The target was a DUF4351 domain-containing protein from Moorena.

Target sequence: MEKGREWLLEVLRIRFEDVPRELVETINQIKEDSMLTMLHRQAITIASVEEFMVVVNQQLASGEQSSEESGT

Starting antibody Fv, numbered sequentially along each chain: VH: EVQLVQSGAEVKKPGESLKISCKGSGYDFTRYGIGWVRQMPGKGLEWMGDIIPKYSLITYSEKFKVQVTISADKSISTAYLQWSSLKASDTAMYYCARSLGGFLLAATSPFAYWGQGTLVTVSS VL: DIVMTQTPLSLSVTPGQPASISCRSSQSLLDRLGNNALHWYLQKPGQSPQLLIYKASNRDSGVPDRFSGSGSGTDFTLKISRVEAEDVGVYYCSQSLGNTRTFGQGTKVEIK

This is the structural model for those sequences.
């Protein structure tokens, strides 16, 4: 669990150089392994940290196990 | 220092359009959510919807989804609630409110700061 | 929709006595970060609502410590250890789970 959060943050830092403090703090609160796994997949392929933050927002808001993209 | 200032009271007739405003100051307007809450005379609070201005992410209550439009103008730190055709049943006090948490937590956080309310009266 | 049910709907309290308001939700309010997405607001007569308690048990800034919140999952309680005249108004519980919000019906607190 803690290692999963650390790896996710490392991927984000490698890809995007600057990771917003709010995002770091939020990721450190995530306890679900399935959510961290999905976010890892997104972090590898997503175009920007801003798009990644939208994905995180949707995951925290929906309660659904997978939401592949913002509909609106 | 955080303040939400709403536009003034409105007296309208059924069928008229209306756009009321909520101007935020004392914080970074784009980083927090703004919600709209209706209170009919003598009744409780009803959530209408939220906007997160930075991404124009809007979530509506199913009850209000086709009845109102929520929007924001980031350049003037202002959120809006809008009707294309008012009904007498739209007579109510309307509050805007800012989320406690920033963007990532706005959807699951409470409303920490509230505007003074805009009274809308719709009568024939 | 998540239904929020408050009891009682009205409460008349002698000054200095305790008060307790119950809030029940139709489903668990535990969010994906492990917090209870349950909040308490007070609307004093003629005023906008104000936040009292967030995430079930956290007092907002400036809220007196005679207010406390407790509970988890579906059952929540707001307690006022010693009711004062300034505490009159309507108390609402509210959920913010997922991307919707609902309020309870409100509990009107009066001094007798």
């Amino acid at each position: 669990m803690e290692k999963g959060r650390e790896w996710l943050l490392e991927v984000l830092r490698i890809r995007f150089e600057d990771v917003p403090r709010e995002l770091v703090e939020t990721i450190n609160q995530i306890k679900e392994d399935s959510m961290l796994t999905m976010l890892h997949r997104q972090a590898i392929t997503i175009a920007s940290v801003e798009e990644f933050m939208v994905v995180v927002n949707q995951q925290l808001a929906s309660g659904e196990q997978s939401s592949e993209e913002s509909g609106t | 220092e955080v303040q939400l200032v709403q536009s003034g009271a409105e007296v309208k007739k059924p069928g008229e359009s209306l756009k009321i405003s909520c101007k935020g100051s004392g914080y970074d307007f784009t980083r927090y959510g703004i919600g709209w809450v209706r209170q009919m005379p003598g009744k409780g609070l009803e959530w209408m919807g939220d906007i997160i201005p930075k991404y124009s992410l809007i979530t509506y209550s199913e009850k209000f989804k086709v009845q109102v439009t929520i929007s924001a103008d980031k350049s003037i730190s202002t959120a809006y609630l809008q009707w294309s055709s008012l009904k007498a049943s739209d007579t109510a006090m309307y509050y805007c409110a800012r989320s406690l948490g920033g963007f990532l937590l706005a959807a699951t956080s409470p409303f920490a700061y509230w505007g003074q309310g805009t009274l809308v009266t719709v009568s024939s | 929709d998540i239904v929020m049910t408050q009891t009682p709907l009205s409460l008349s309290v002698t000054p200095g006595q305790p008060a307790s308001i119950s809030c029940r939700s139709s489903q668990s309010l535990l969010d994906r970060l492990g917090n209870n997405a349950l909040h308490w607001y007070l609307q004093k007569p003629g005023q906008s609502p104000q936040l009292l308690i967030y995430k079930a048990s956290n007092r907002d800034s400036g809220v007196p410590d005679r207010f406390s919140g407790s509970g988890s999952g579906t059952d929540f309680t707001l307690k006022i250890s010693r009711v004062e005249a300034e505490d009159v108004g309507v108390y609402y519980c509210s959920q913010s789970l997922g991307n919707t919000r609902t309020f309870g019906q409100g509990t009107k607190v009066e001094i007798k």

Every structure and outcome here reflects how a prediction model saw the interface, and none was measured in a laboratory.

The first mutant changed VH phenylalanine 103 to tryptophan, and predicted binding was improved over the starting design. In this CDR-H3 position, both rings lay against target Met53, Val54 and Asn57. The backbone kept its hydrogen bond to target Asn57 but gave up one to target Glu22, while VH Lys54 gained a salt bridge with target Glu50. The broader indole ring may have covered this helical surface more fully. The mutant became the reference for the next comparison.

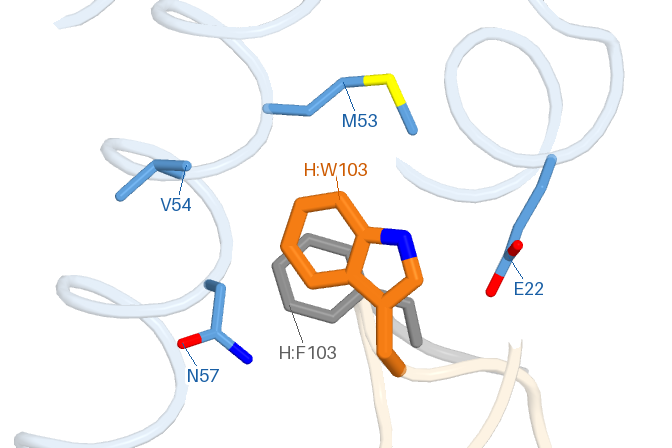
VH phenylalanine 103 to tryptophan beside target Glu22, Met53, Val54 and Asn57, with the old side chain gray, the new one orange and target residues blue. Throughout, dashed lines are the polar contacts of just the one model drawn; the text counts only contacts that most of the models share.

With VL leucine 97 to glutamine, in CDR-L3, predicted affinity rose. The leucine had only grazed target Gln65, and the glutamine made similarly faint contact with target Leu60. A polar amide may suit the rim of an interface better than a hydrocarbon, but the contacts did not explain the gain. The mutation was carried forward.

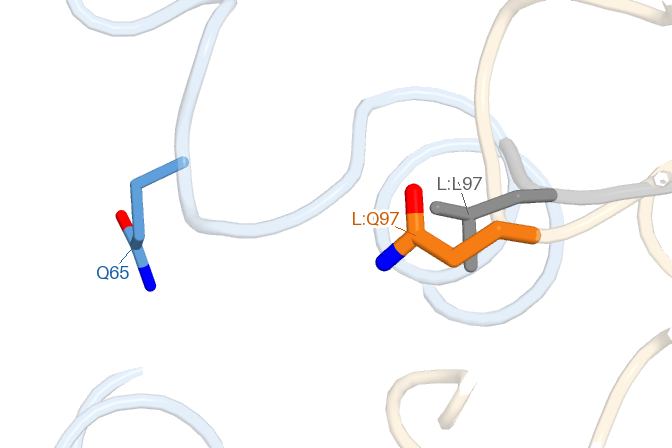
VL leucine 97 to glutamine, shown with target Gln65.

Returning VH tryptophan 103 to phenylalanine made predicted binding much weaker. The smaller ring still met target Met53, Val54 and Asn57, and the backbones of VH Phe103 and Leu104 both formed hydrogen bonds to target Glu22. However, VH Leu104 lost its backbone bond to target Asn57, and VL Leu33 came away from target Thr26. Tryptophan thus appeared to help seat other residues as well as itself, and it stayed in the reference.

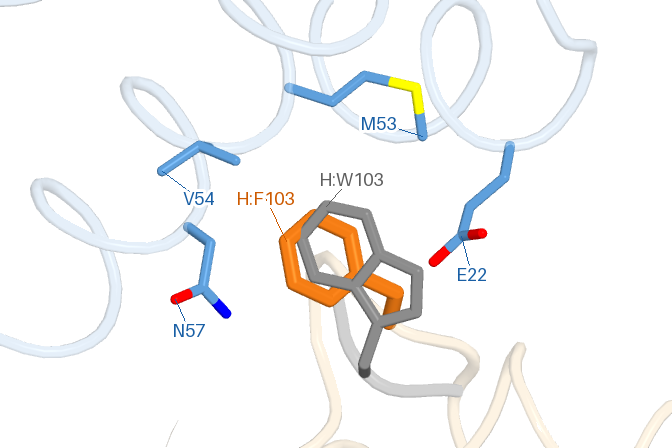
VH tryptophan 103 to phenylalanine, with target Glu22, Met53, Val54 and Asn57.

When VH glycine 102 was changed to arginine, computed binding went down sharply. This CDR-H3 glycine had scarcely reached target Glu22. Although an arginine might in principle pair with that acid, the mutant could not be placed reliably on the target. The loop may have needed the small size or backbone freedom of glycine, which was retained.

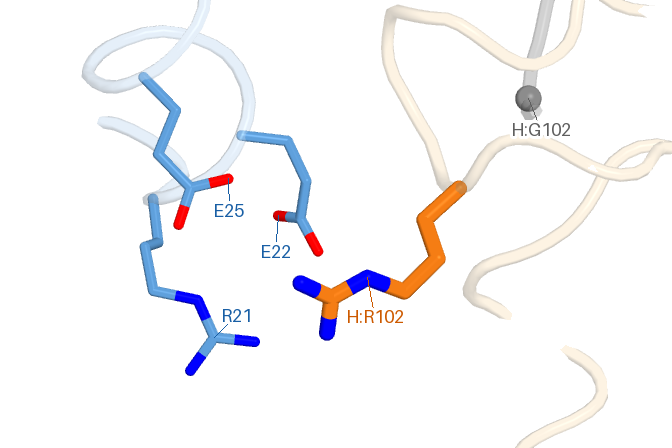
VH glycine 102 to arginine, with target Arg21, Glu22 and Glu25.

In CDR-L1, VL arginine 32 to glycine greatly reduced predicted binding. The arginine had formed a salt bridge with target Glu32 and hydrogen bonds with target Gln59, including its backbone, while resting against target Met35, Leu60, Gly63 and Glu64. The mutant yielded no dependable bound structure and was set aside. Removing the side chain presumably cost charge pairing, hydrogen bonding and packing together.

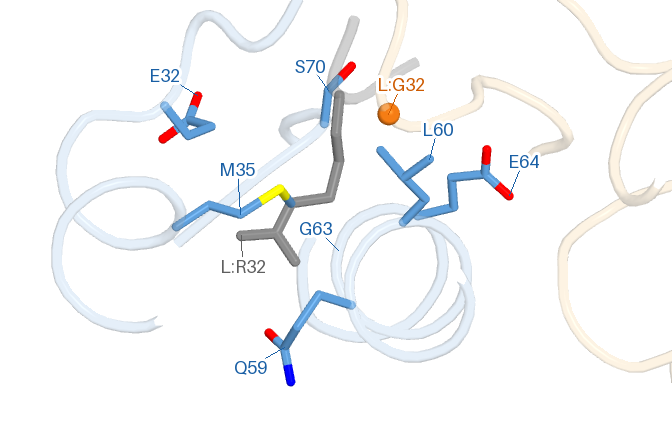
VL arginine 32 to glycine, with target Glu32, Met35, Gln59, Leu60, Gly63, Glu64 and Ser70.

Mutating the same VL arginine 32 to threonine gave a design far inferior by the score. Its position on the target was again uncertain, so no new contacts could be assigned. Threonine is short, neutral and branched next to the backbone, and was probably a poor fit where arginine had spanned target Glu32 and Gln59. The reference stood.

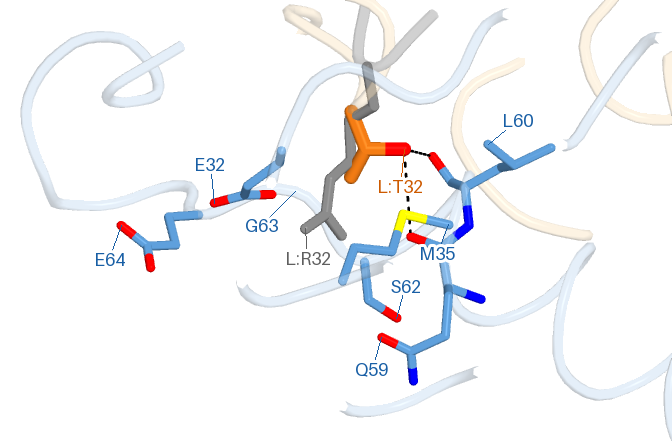
VL arginine 32 to threonine, with target Glu32, Met35, Gln59, Leu60, Ser62, Gly63 and Glu64.

The next mutant combined VH tyrosine 55 to phenylalanine with VL asparagine 99 to alanine, and predicted binding was stronger. In CDR-H2, the tyrosine had leaned on target Val54, whereas the phenylalanine, lacking the hydroxyl, contacted target Glu50 as well. In CDR-L3, alanine gave up the asparagine's contact with target Ser62 but preserved the main-chain hydrogen bond with target Ala61, which uses no side-chain atoms. Neither mutation was tested alone, so the gain could not be assigned to either. Both entered the reference.

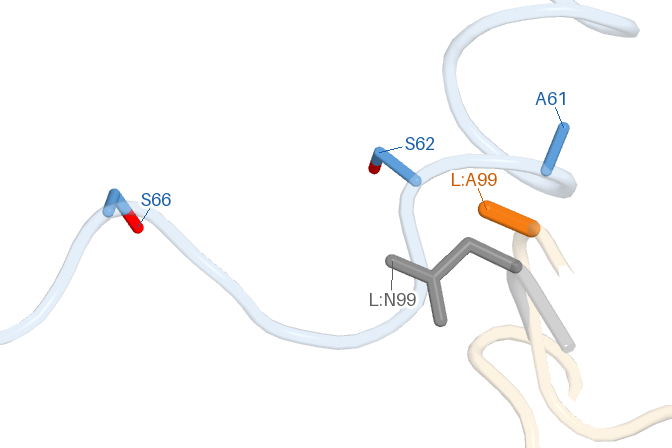
VL asparagine 99 to alanine, with target Ala61, Ser62 and Ser66.

Predicted affinity fell steeply on changing VL glycine 98 to leucine. The glycine had skimmed target Leu60, Ala61 and Gly63, and the much larger leucine only brushed target Ala61, Ser62 and Gly63. Elsewhere, VH Arg31 gained a salt bridge with target Glu22, but VH Leu105 left target Thr26 and VL Arg32 lost a hydrogen bond to target Ser62. These scattered changes suggested that added bulk in CDR-L3 had shifted the overall fit. Glycine was kept.

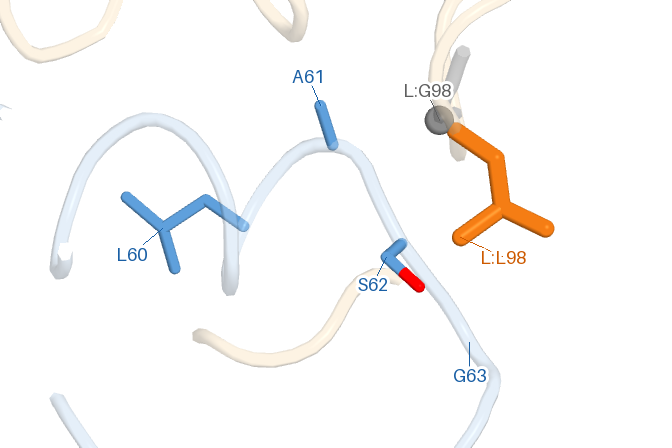
VL glycine 98 to leucine, with target Leu60, Ala61, Ser62 and Gly63.

VL leucine 33 to phenylalanine left predicted binding far weaker. This CDR-L1 leucine had nestled among target Thr26, Gln29, Ile30 and Leu60, joining two separate stretches of the target chain. No trustworthy complex emerged for the mutant, which was dropped. Both residues are hydrophobic, so the likely difficulty was fitting a larger, rigid ring into that space.

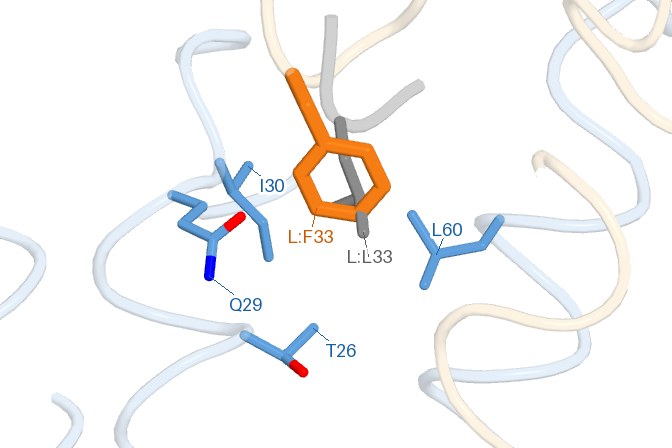
VL leucine 33 to phenylalanine, with target Thr26, Gln29, Ile30 and Leu60.

For VL arginine 32 to serine, predicted binding was reduced. Serine still touched target Met35, formed a hydrogen bond to target Glu32 in place of the salt bridge, and made a main-chain bond with target Lys31. The bonds to target Gln59 and Ser62 disappeared, as did the contact of VL Leu33 with target Thr26. A small polar residue apparently served only one side of the site, and arginine remained.

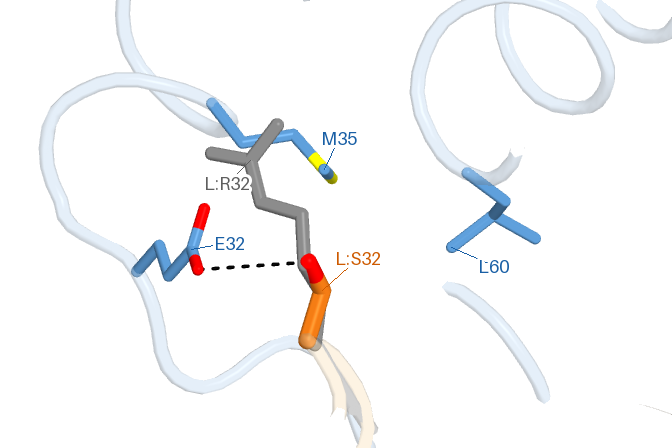
VL arginine 32 to serine, with the old binder superimposed on the new pose and target Glu32, Met35 and Leu60 drawn.

Changing VL arginine 32 to phenylalanine also brought computed binding down. The ring lay along target Glu32, Met35, Leu60, Gly63 and Glu64, and the main chain bonded to that of target Lys31. Yet the salt bridge and the arginine's hydrogen bonds were gone, and VL Leu33 again parted from target Thr26. Broad packing seemed unable to replace the polar interactions, so the reference was unaltered.

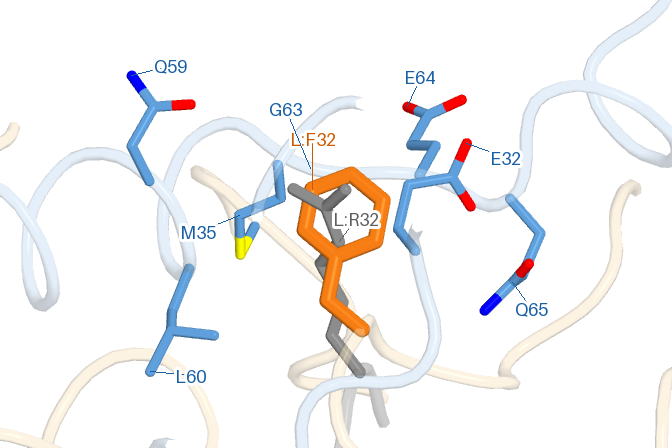
VL arginine 32 to phenylalanine, with target Glu32, Met35, Gln59, Leu60, Gly63, Glu64 and Gln65.

The CDR-H2 mutation of VH lysine 54 to tyrosine caused a large fall in predicted affinity. Tyrosine stayed against target Glu50 but could not reproduce the lysine's salt bridge with it. VH Phe55 exchanged target Glu50 for Met53, VH Trp103 lost target Val54, and VH Leu104 lost target Glu22. The charge pair may therefore have helped align the heavy-chain loops, and lysine was retained.

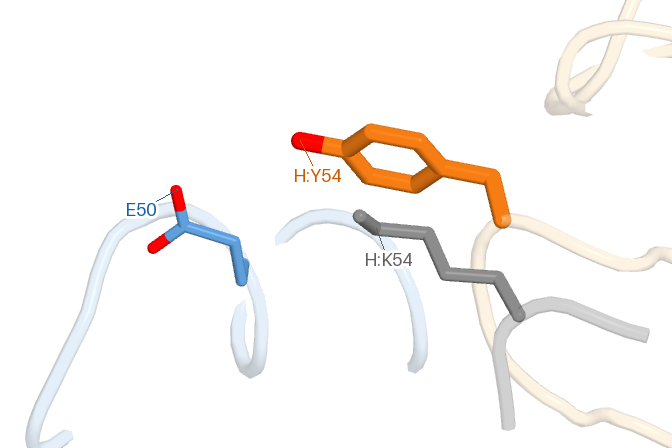
VH lysine 54 to tyrosine, shown with target Glu50.

A mutant carrying VL glutamine 97 to histidine was inferior by the score. Glutamine had made only glancing contact with target Leu60, Gly63 and Glu64, whereas histidine settled against target Glu64. The closer contact brought no benefit, and the cause of the decline was unclear. Glutamine stayed.

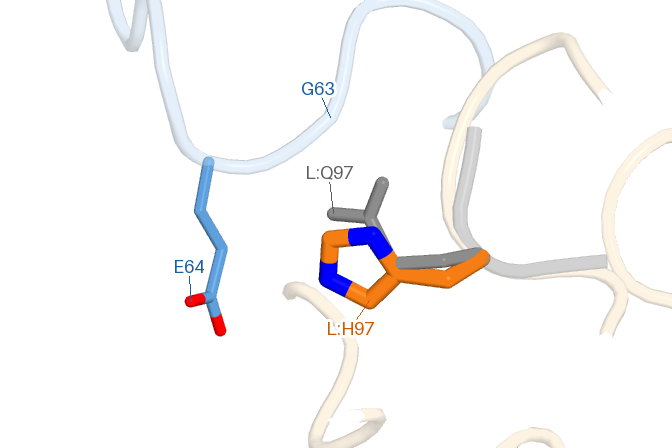
VL glutamine 97 to histidine, with target Gly63 and Glu64.

With VH leucine 104 to arginine, predicted binding was greatly reduced. The leucine had reached from CDR-H3 between two helical segments, contacting target Glu22, Leu23, Met53, Val56 and Asn57, with a backbone hydrogen bond to the last. The mutant had no well-defined binding mode and was not kept. Burying a charge in this largely hydrophobic site was probably too costly, even with an acid at its edge.

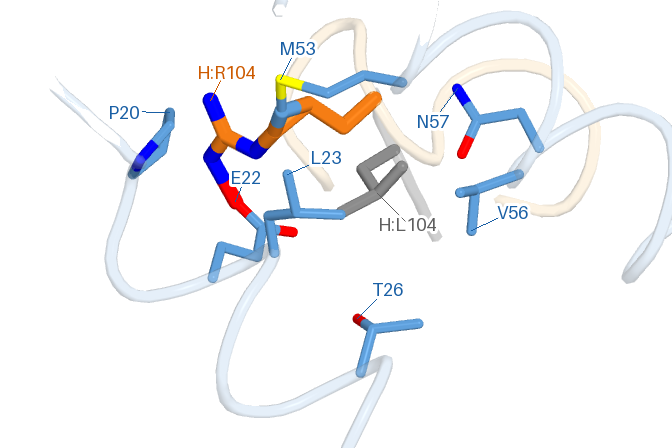
VH leucine 104 to arginine, with target Pro20, Glu22, Leu23, Thr26, Met53, Val56 and Asn57.

After mutation of VL arginine 32 to isoleucine, predicted binding was much weaker. Isoleucine met target Met35 and Leu60 but made none of the arginine's polar bonds, and a new contact between VL Ala99 and target Ser62 did not compensate. Isoleucine and threonine both fell further behind their respective references than serine or phenylalanine did, hinting at an added cost for branching near the backbone. Arginine was kept.

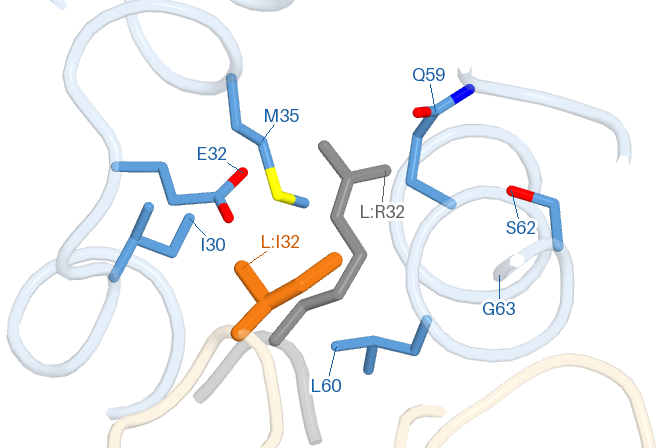
VL arginine 32 to isoleucine, with target Ile30, Glu32, Met35, Gln59, Leu60, Ser62 and Gly63.

Pairing VH leucine 104 to glutamate with VL glycine 98 to alanine sent computed binding far down. The complex could not be modelled with confidence, and neither mutation was adopted. Glutamate would put a negative charge among the leucine's hydrophobic partners and near target Glu22, while alanine would add a methyl group where glycine had passed close to target Leu60, Ala61 and Gly63. Either or both could have been responsible.

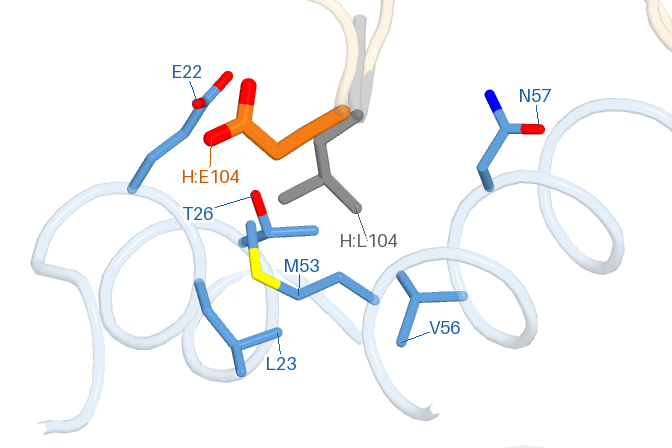
VH leucine 104 to glutamate, with the mutant superimposed on the earlier design's pose and target Glu22, Leu23, Thr26, Met53, Val56 and Asn57 drawn.

On changing VH alanine 107 to serine, predicted affinity fell sharply. The CDR-H3 alanine had sat against target Ala61, but serine only grazed target Asn57 and Ala61. VL Ala99 gained packing with target Ala61, while VH Leu105 lost target Thr26. A hydroxyl may have been poorly tolerated at this small nonpolar contact, and the mutation was discarded.

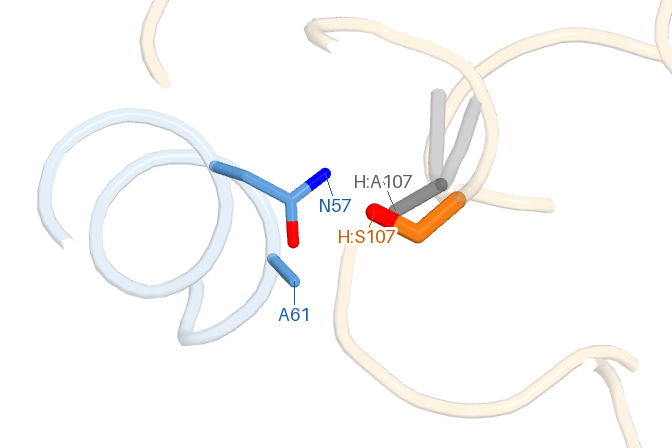
VH alanine 107 to serine, with target Asn57 and Ala61.

The best design of the series combined VH tyrosine 55 to phenylalanine, VH phenylalanine 103 to tryptophan, VL leucine 97 to glutamine and VL asparagine 99 to alanine. Its predicted binding was far stronger than that of the starting design, and its interface was modelled with confidence.

Final sequence: VH: EVQLVQSGAEVKKPGESLKISCKGSGYDFTRYGIGWVRQMPGKGLEWMGDIIPKFSLITYSEKFKVQVTISADKSISTAYLQWSSLKASDTAMYYCARSLGGWLLAATSPFAYWGQGTLVTVSS VL: DIVMTQTPLSLSVTPGQPASISCRSSQSLLDRLGNNALHWYLQKPGQSPQLLIYKASNRDSGVPDRFSGSGSGTDFTLKISRVEAEDVGVYYCSQSQGATRTFGQGTKVEIK

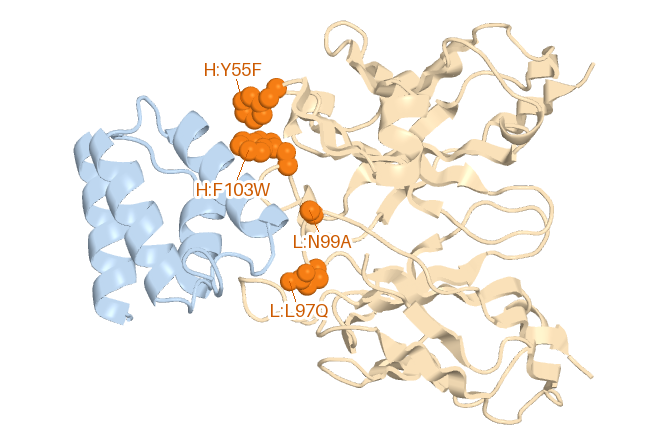
The whole final complex, with the target pale blue, the binder pale orange and side chains that differ from the start as orange spheres.

Against this target, the predictions favored a hydrophobic CDR-H3 supported by two salt bridges. VH Trp103 supplied a large aromatic face for target Met53, Val54 and Asn57, and VH Leu104 an aliphatic side chain for the site around target Leu23, Met53 and Val56. VH Leu105 covered target Thr26, the small VH Ala107 met target Ala61, and VL Leu33 fitted beside target Ile30 and Leu60. Positive charges were preferred at VH Lys54, opposite target Glu50, and at VL Arg32, which paired with target Glu32, hydrogen-bonded to target Gln59 and Ser62, and outranked every replacement tried.

Around that core, the predictions favored glutamine at VL 97 and, as a pair, phenylalanine at VH 55 and alanine at VL 99, with the main-chain bond to target Ala61 intact. They argued against removing either positive charge, introducing a charge at VH 104, a ring at VL 33 or a hydroxyl at VH 107, and putting bulky residues in place of VH Gly102 or VL Gly98, however little contact those glycines made.